# Fitting a minibinder to a Cajanus cajan F-box/kelch-repeat protein

A phenylalanine on a β-strand, with tyrosines nearby, marks this site on an F-box/kelch-repeat protein of the At3g06240 family from Cajanus cajan. The binder is helical and has 83 residues. All structures and changes in binding here come from computation, not experiment.

Target, possibly a single domain: MNLYGFGYDRSEDNYVVLQIYLSKRDTSHRALLYFVNHDSWRDFEDDSLSTITHPSVSVHQGSMGLYFADSLHWITFNYETNADVILPYNIFESKFYQLSIPDEVELQDYSVCCLRNIRDSLAICTVMHDANWDYMVDIWEMKEYGVTTSWSKLTCMQVSNHISGYMLPACSSENSLVFVNNESGLFATWNAMDETLEYTTFDHVLPFEHQMIVCEETRPPPLLLLLPPP

Starting binder: MPEEELREFKELLSDEVLESALAIAKSGNPPAIVEILQAFFAALHEYFRRLLGDGDDDEIESKAIRAAARLVREFIERVEAER

That phenylalanine is target F6, initially contacted by binder helices 3 and 4. Each variant makes replacements in the parent, the best binder so far, and is compared with it. Replacements are discarded unless the variant becomes the parent.

## The rim of the site

Q: Binder F9 in helix 1 rests on target L227, while L51 in helix 3 has no lasting target contact. What do F9L and L51V do?

A: Predicted binding is unchanged. Neither new side chain holds a contact, suggesting that the L227 interaction contributes little.

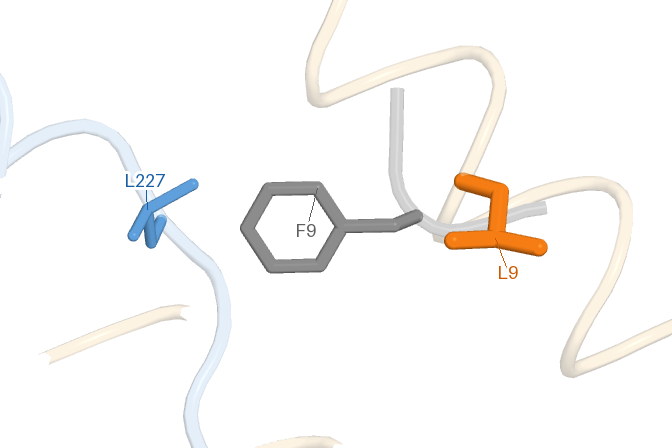
F9L near target L227, with the old side chain gray, the new one orange and target residues blue. Only one of the repeated predictions is pictured each time, with dashes for its possible hydrogen bonds; the text follows the consensus of the predictions, so the two can differ.

Q: Binder Y47 in helix 3 grazes target L227 and P228, and R66 in helix 4 lies against target W41. How does Y47R with R66Q fare?

A: It comes out level in the prediction. The binder shifts and R47 has no steady partner. Q66 still meets W41, so that contact apparently needs no charge.

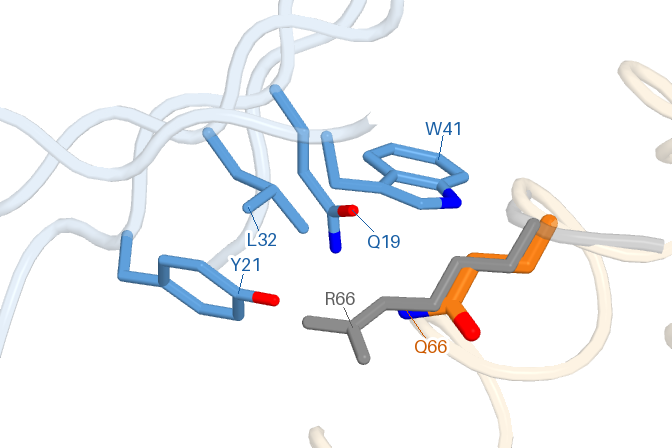
R66Q with target Q19, Y21, L32 and W41.

Q: In binder helix 3, P30 sits on target Y8 and E35 brushes target C215. What follows from P30A and E35R?

A: Computed binding holds steady. A30 loses Y8, while R35 forms a salt bridge with target E216. The changes may cancel, or both may be minor.

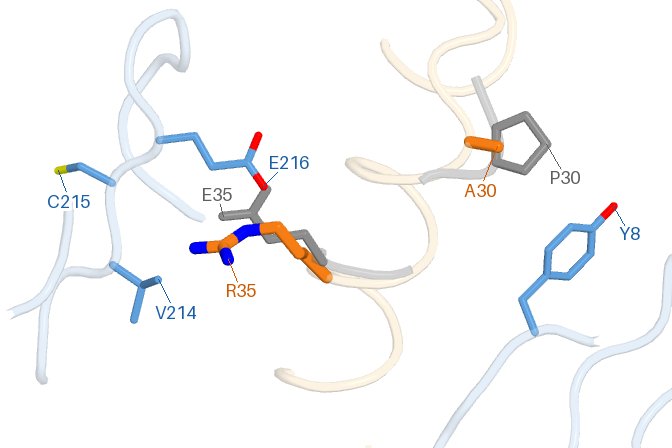
E35R and P30A with target Y8, V214, C215 and E216.

## Helices 3 and 4 along the target's strands

Q: Binder L12 in helix 1 skims target P228. R73 in helix 4 contacts target V36 and forms a salt bridge with D39. What about L12A and R73I?

A: Predicted binding is reduced. A12 sits against P228, and I73 against target Y34 and V36. Losing the salt bridge may contribute, but the two replacements cannot be separated here.

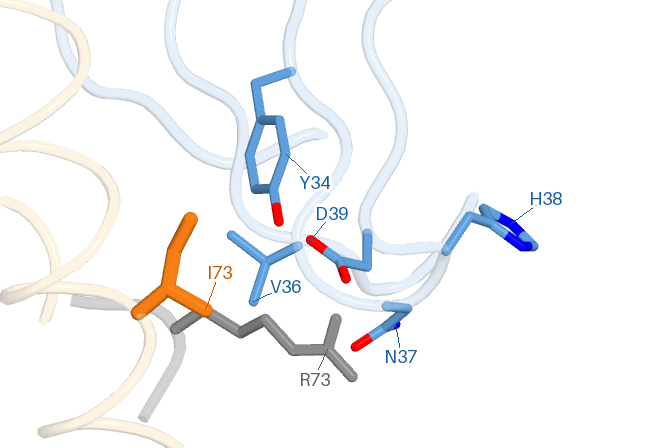
R73I with target Y34, V36, N37, H38 and D39.

Q: What if R73I, again removing the D39 partner, accompanies E61R in helix 4, where binder E61 touches target N2?

A: The prediction shows no real change. In a shifted pose, R61 only grazes the target, I73 meets target V36 and N37, and binder V34 gains target F6 and G7. The salt bridge thus seems dispensable, at least when other contacts rearrange.

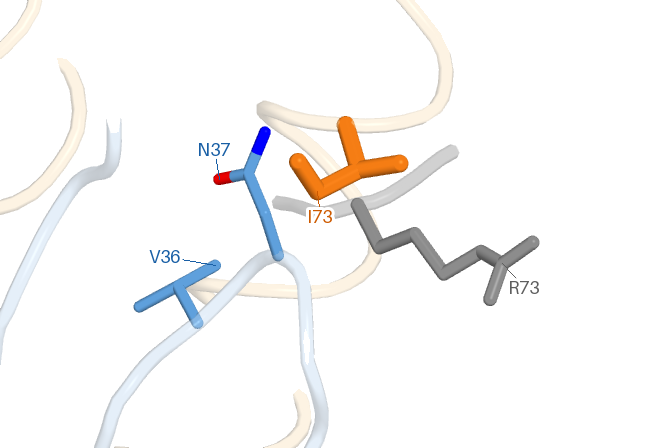
R73I with target V36 and N37, the old binder superimposed on the new pose.

Q: In helix 4, binder R66 leans on target W41 and I76 on target Y15. What is the effect of R66D and I76H?

A: Predicted binding stays about the same. Both contacts disappear, and H76 merely brushes target N37. Binder P30 picks up Y15 and V34 picks up target F6 and G7, perhaps compensating.

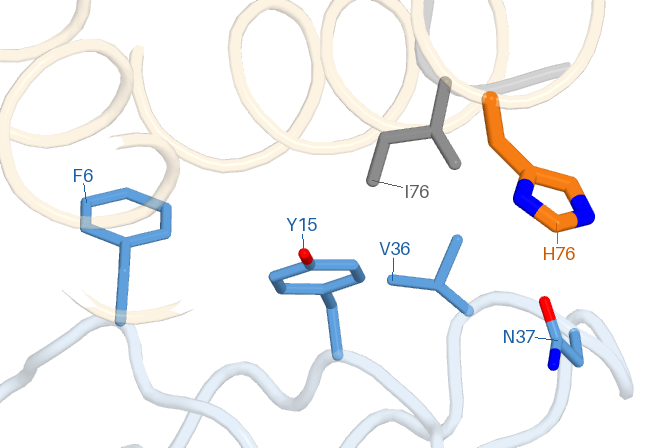
I76H with target F6, Y15, V36 and N37.

Q: In helix 3, binder V34 contacts target Y8, Y15 and Y67, and A43 grazes target M212 and L227. How do V34I and A43I compare?

A: Neither variant nor parent leads in the prediction. The binder moves, with I34 keeping Y8 and Y67 and I43 reaching L227. Binder P30 and I33 lose their tyrosine contacts, which may offset the added bulk.

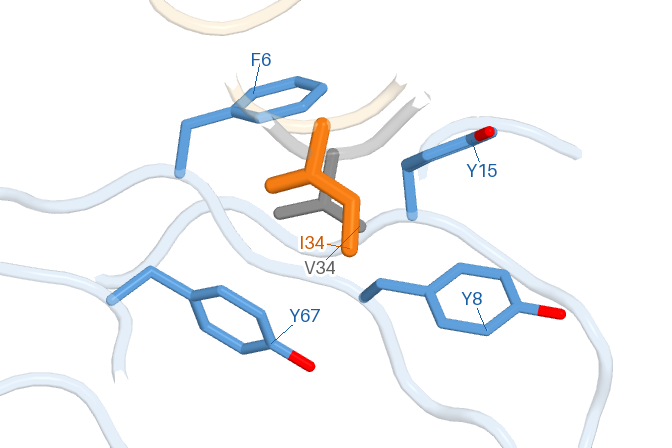
V34I with target F6, Y8, Y15 and Y67.

## The start of helix 4 and the middle of helix 3

Q: Binder F40 in helix 3 lightly touches target L225. D58 in helix 4 hydrogen-bonds with target M1, N2 and Y21. What do F40Y and D58E bring?

A: Predicted binding is improved, and this variant becomes the parent. Y40 has no steady contact. In the shifted pose, E58 gives up those hydrogen bonds but stays against Y21 and forms a salt bridge with target R30, while binder D56 pairs with target K24. Glutamate's longer reach plausibly helps, though neither replacement is tested alone.

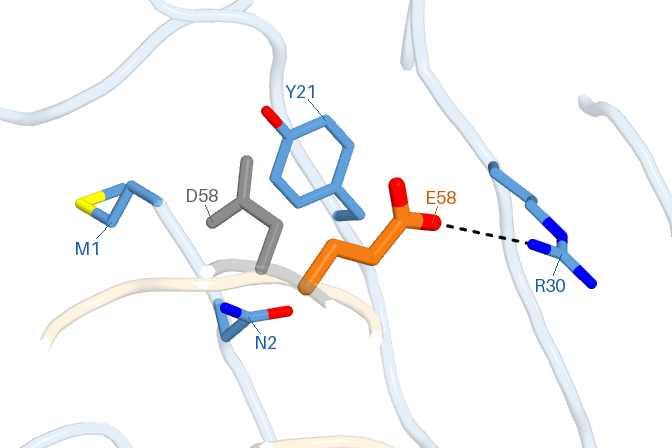
D58E with target M1, N2, Y21 and R30.

Q: Binder H45 in helix 3 lies against and hydrogen-bonds to target Y4, and E58 pairs with target R30. What happens with H45S and E58K?

A: Computed binding goes down. The pose changes, S45 loses Y4, K58 just grazes target N2, and both the R30 and K24 salt bridges vanish. Lysine probably suits this basic patch poorly, although losing the histidine may also matter.

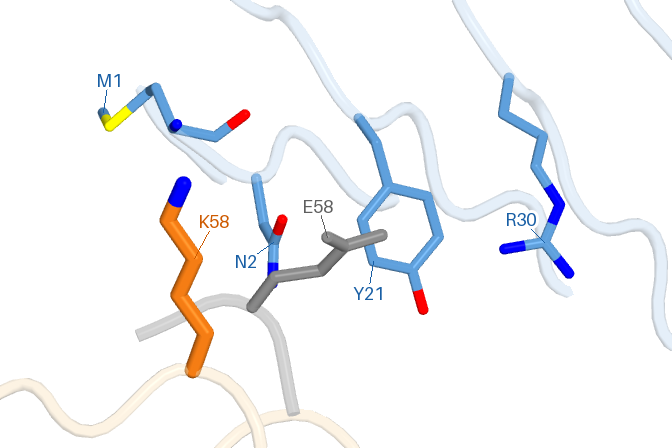
E58K with target M1, N2, Y21 and R30.

Q: In helix 3, binder A32 has no stable contact and A42 now skims target M64. Where do A32G and A42Y leave things?

A: Predicted binding is unchanged. The binder shifts, and G32 brushes target R219. Y42 lies against target Y4, G5 and M64 and hydrogen-bonds to the G65 backbone. The contacts do not explain the lack of gain.

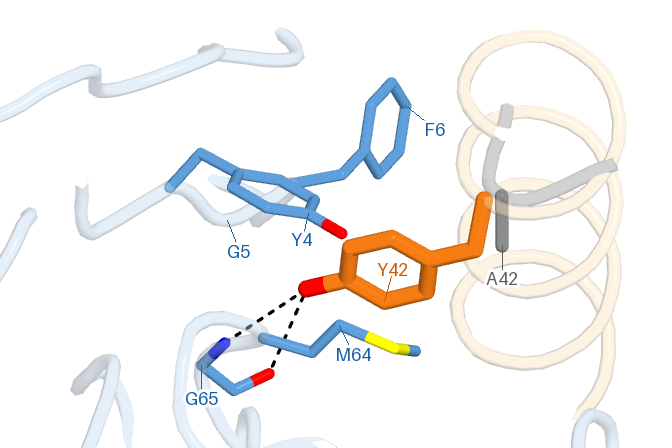
A42Y with target Y4, G5, F6, M64 and G65.

Q: Binder F9 now rests on target F208, and E61 on target N2. How does F9M with E61R perform?

A: It is a poorer predicted binder. M9 loses F208, R61 keeps N2, and the shifted pose breaks binder E58's salt bridge with target R30. Both positions tolerated replacement earlier, so the cost may depend on this parent's pose.

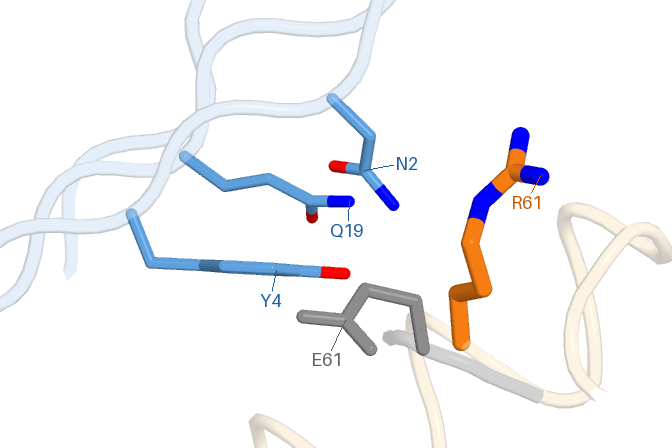
E61R with target N2, Y4 and Q19.

Q: Binder A25 in helix 2 has no steady partner, and A43 now meets target F208. What comes of A25L and A43I?

A: Computed binding hardly moves. The binder repositions, and neither new side chain keeps a target contact. Extra bulk at 43 again appears to offer little.

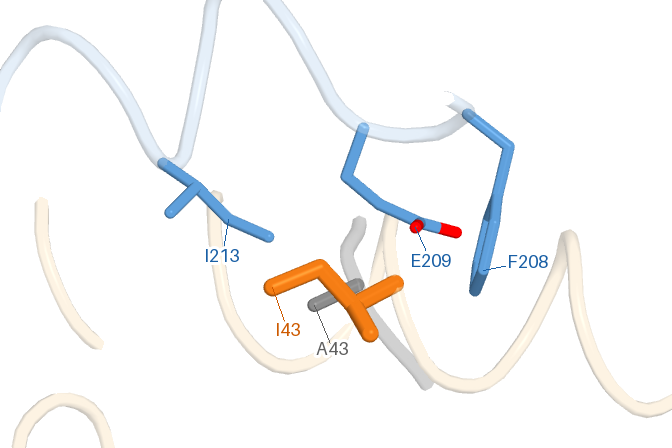
A43I with target F208, E209 and I213.

## Around target F6 and M64

Q: In helix 3, binder Q38 lies against target F6 and M64, while R50 now has no lasting contact. What do Q38Y and R50H do?

A: This variant comes out ahead in the prediction and becomes the parent. Y38 contacts target G5, F6 and M64 and hydrogen-bonds to the backbones of F6 and G65. As the pose shifts, binder P30 and I33 return to the target's tyrosines. H50 has no steady partner, so tyrosine's combination of ring and hydroxyl is the likelier cause.

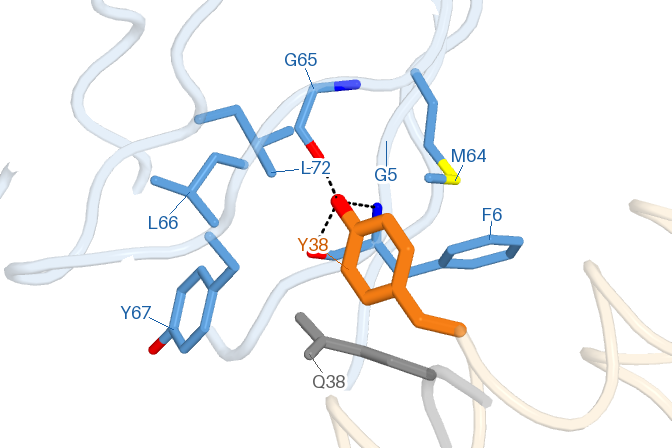
Q38Y with target G5, F6, M64, G65, L66, Y67 and L72.

Q: In helix 3, binder A42 now contacts target Q211, and E46 contacts target F208. What is the result of A42Y and E46D?

A: Predicted binding is reduced. D46 hydrogen-bonds to target H210, and Y42 to the backbones of target F6 and G65. The binder shifts, and its P30 and I33 leave the target's tyrosines. With Y38 present, a second tyrosine may compete for the same spot.

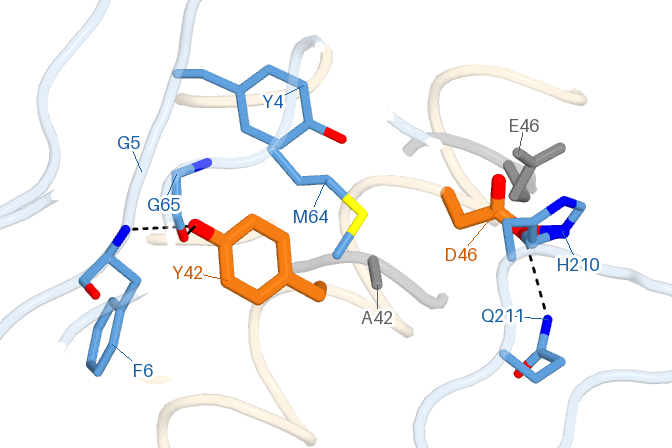
A42Y and E46D with target Y4, G5, F6, M64, G65, H210 and Q211, the old binder superimposed on the new pose.

Q: Binder K26 in helix 2 holds no target contact, and I65 in helix 4 rests on target Y4, F6 and Q19. How do K26R and I65V fare?

A: Computed binding goes up, making this the parent. R26 has no steady partner, and V65 keeps Y4 and F6. Binder E58 gains a salt bridge with target K24, and E61 a hydrogen bond to target S63. The smaller valine may let helix 4 settle better, though its effect is not isolated.

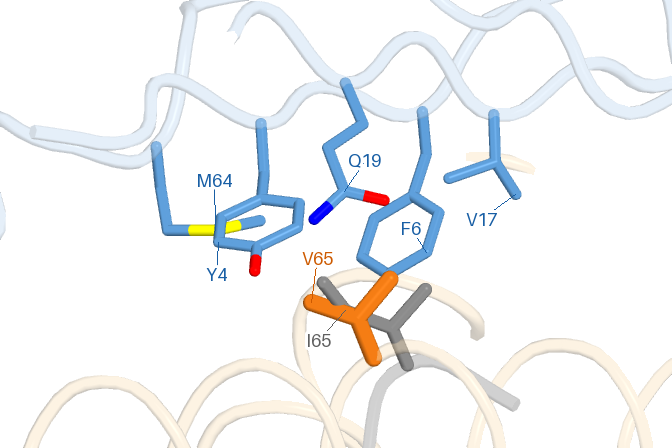
I65V with target Y4, F6, V17, Q19 and M64.

Q: Binder A42 still touches target Q211, while V72 in helix 4 now has no stable contact. What about A42Y with V72L?

A: The variant falls far behind in the prediction. L72 reaches target F6, and Y42 meets target Y4, Q61, M64 and M212, hydrogen-bonding to Q61. In the shifted pose, binder P30 and I33 again lose the target's tyrosines, and binder E35 approaches the like-charged target E216. Added bulk probably unseats helix 3, but either replacement could be responsible.

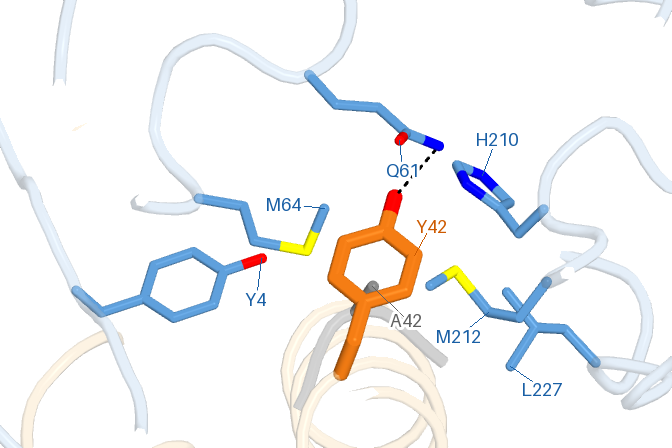
A42Y with target Y4, Q61, M64, H210, M212 and L227, the old binder superimposed on the new pose.

## What this target wants

The best design carries K26R, Q38Y, F40Y, R50H, D58E and I65V. It is a far better predicted binder than the start, with a confidently modelled interface.

Final binder: MPEEELREFKELLSDEVLESALAIARSGNPPAIVEILYAYFAALHEYFRHLLGDGDDEEIESKAVRAAARLVREFIERVEAER

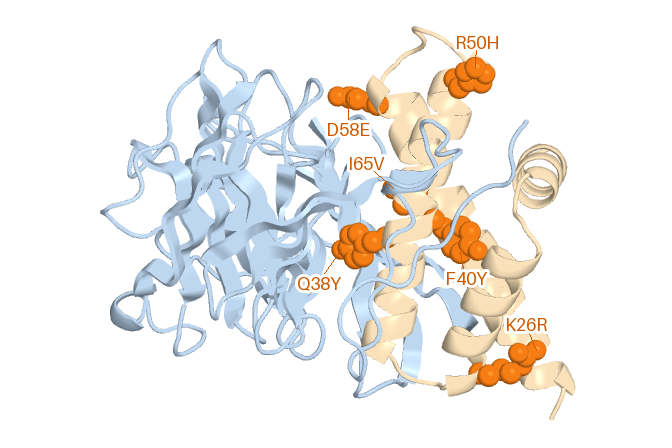
The final complex, with the target pale blue, the binder pale orange and side chains that differ from the start as orange spheres.

The predictions favor nonpolar packing around target F6, supplied by binder V34, L37, F41 and a compact V65, with Y38 adding hydrogen bonds to the target backbone. Binder P30, I33 and I76 cover target Y15, while A39, Y40 and A43 meet target M212. At the edges, they favor glutamate at binder 58, near target K24 and R30. Binder E61 hydrogen-bonds to target S63, and R73 keeps a salt bridge to target D39 that appears less essential.

The predictions argue against lysine at binder 58 and against tyrosine at 42 once Y38 is present, though each was tested only alongside another replacement. Extra contacts from a larger side chain bring no predicted benefit in the variants where helix 3 loses its hold on target Y8 and Y15.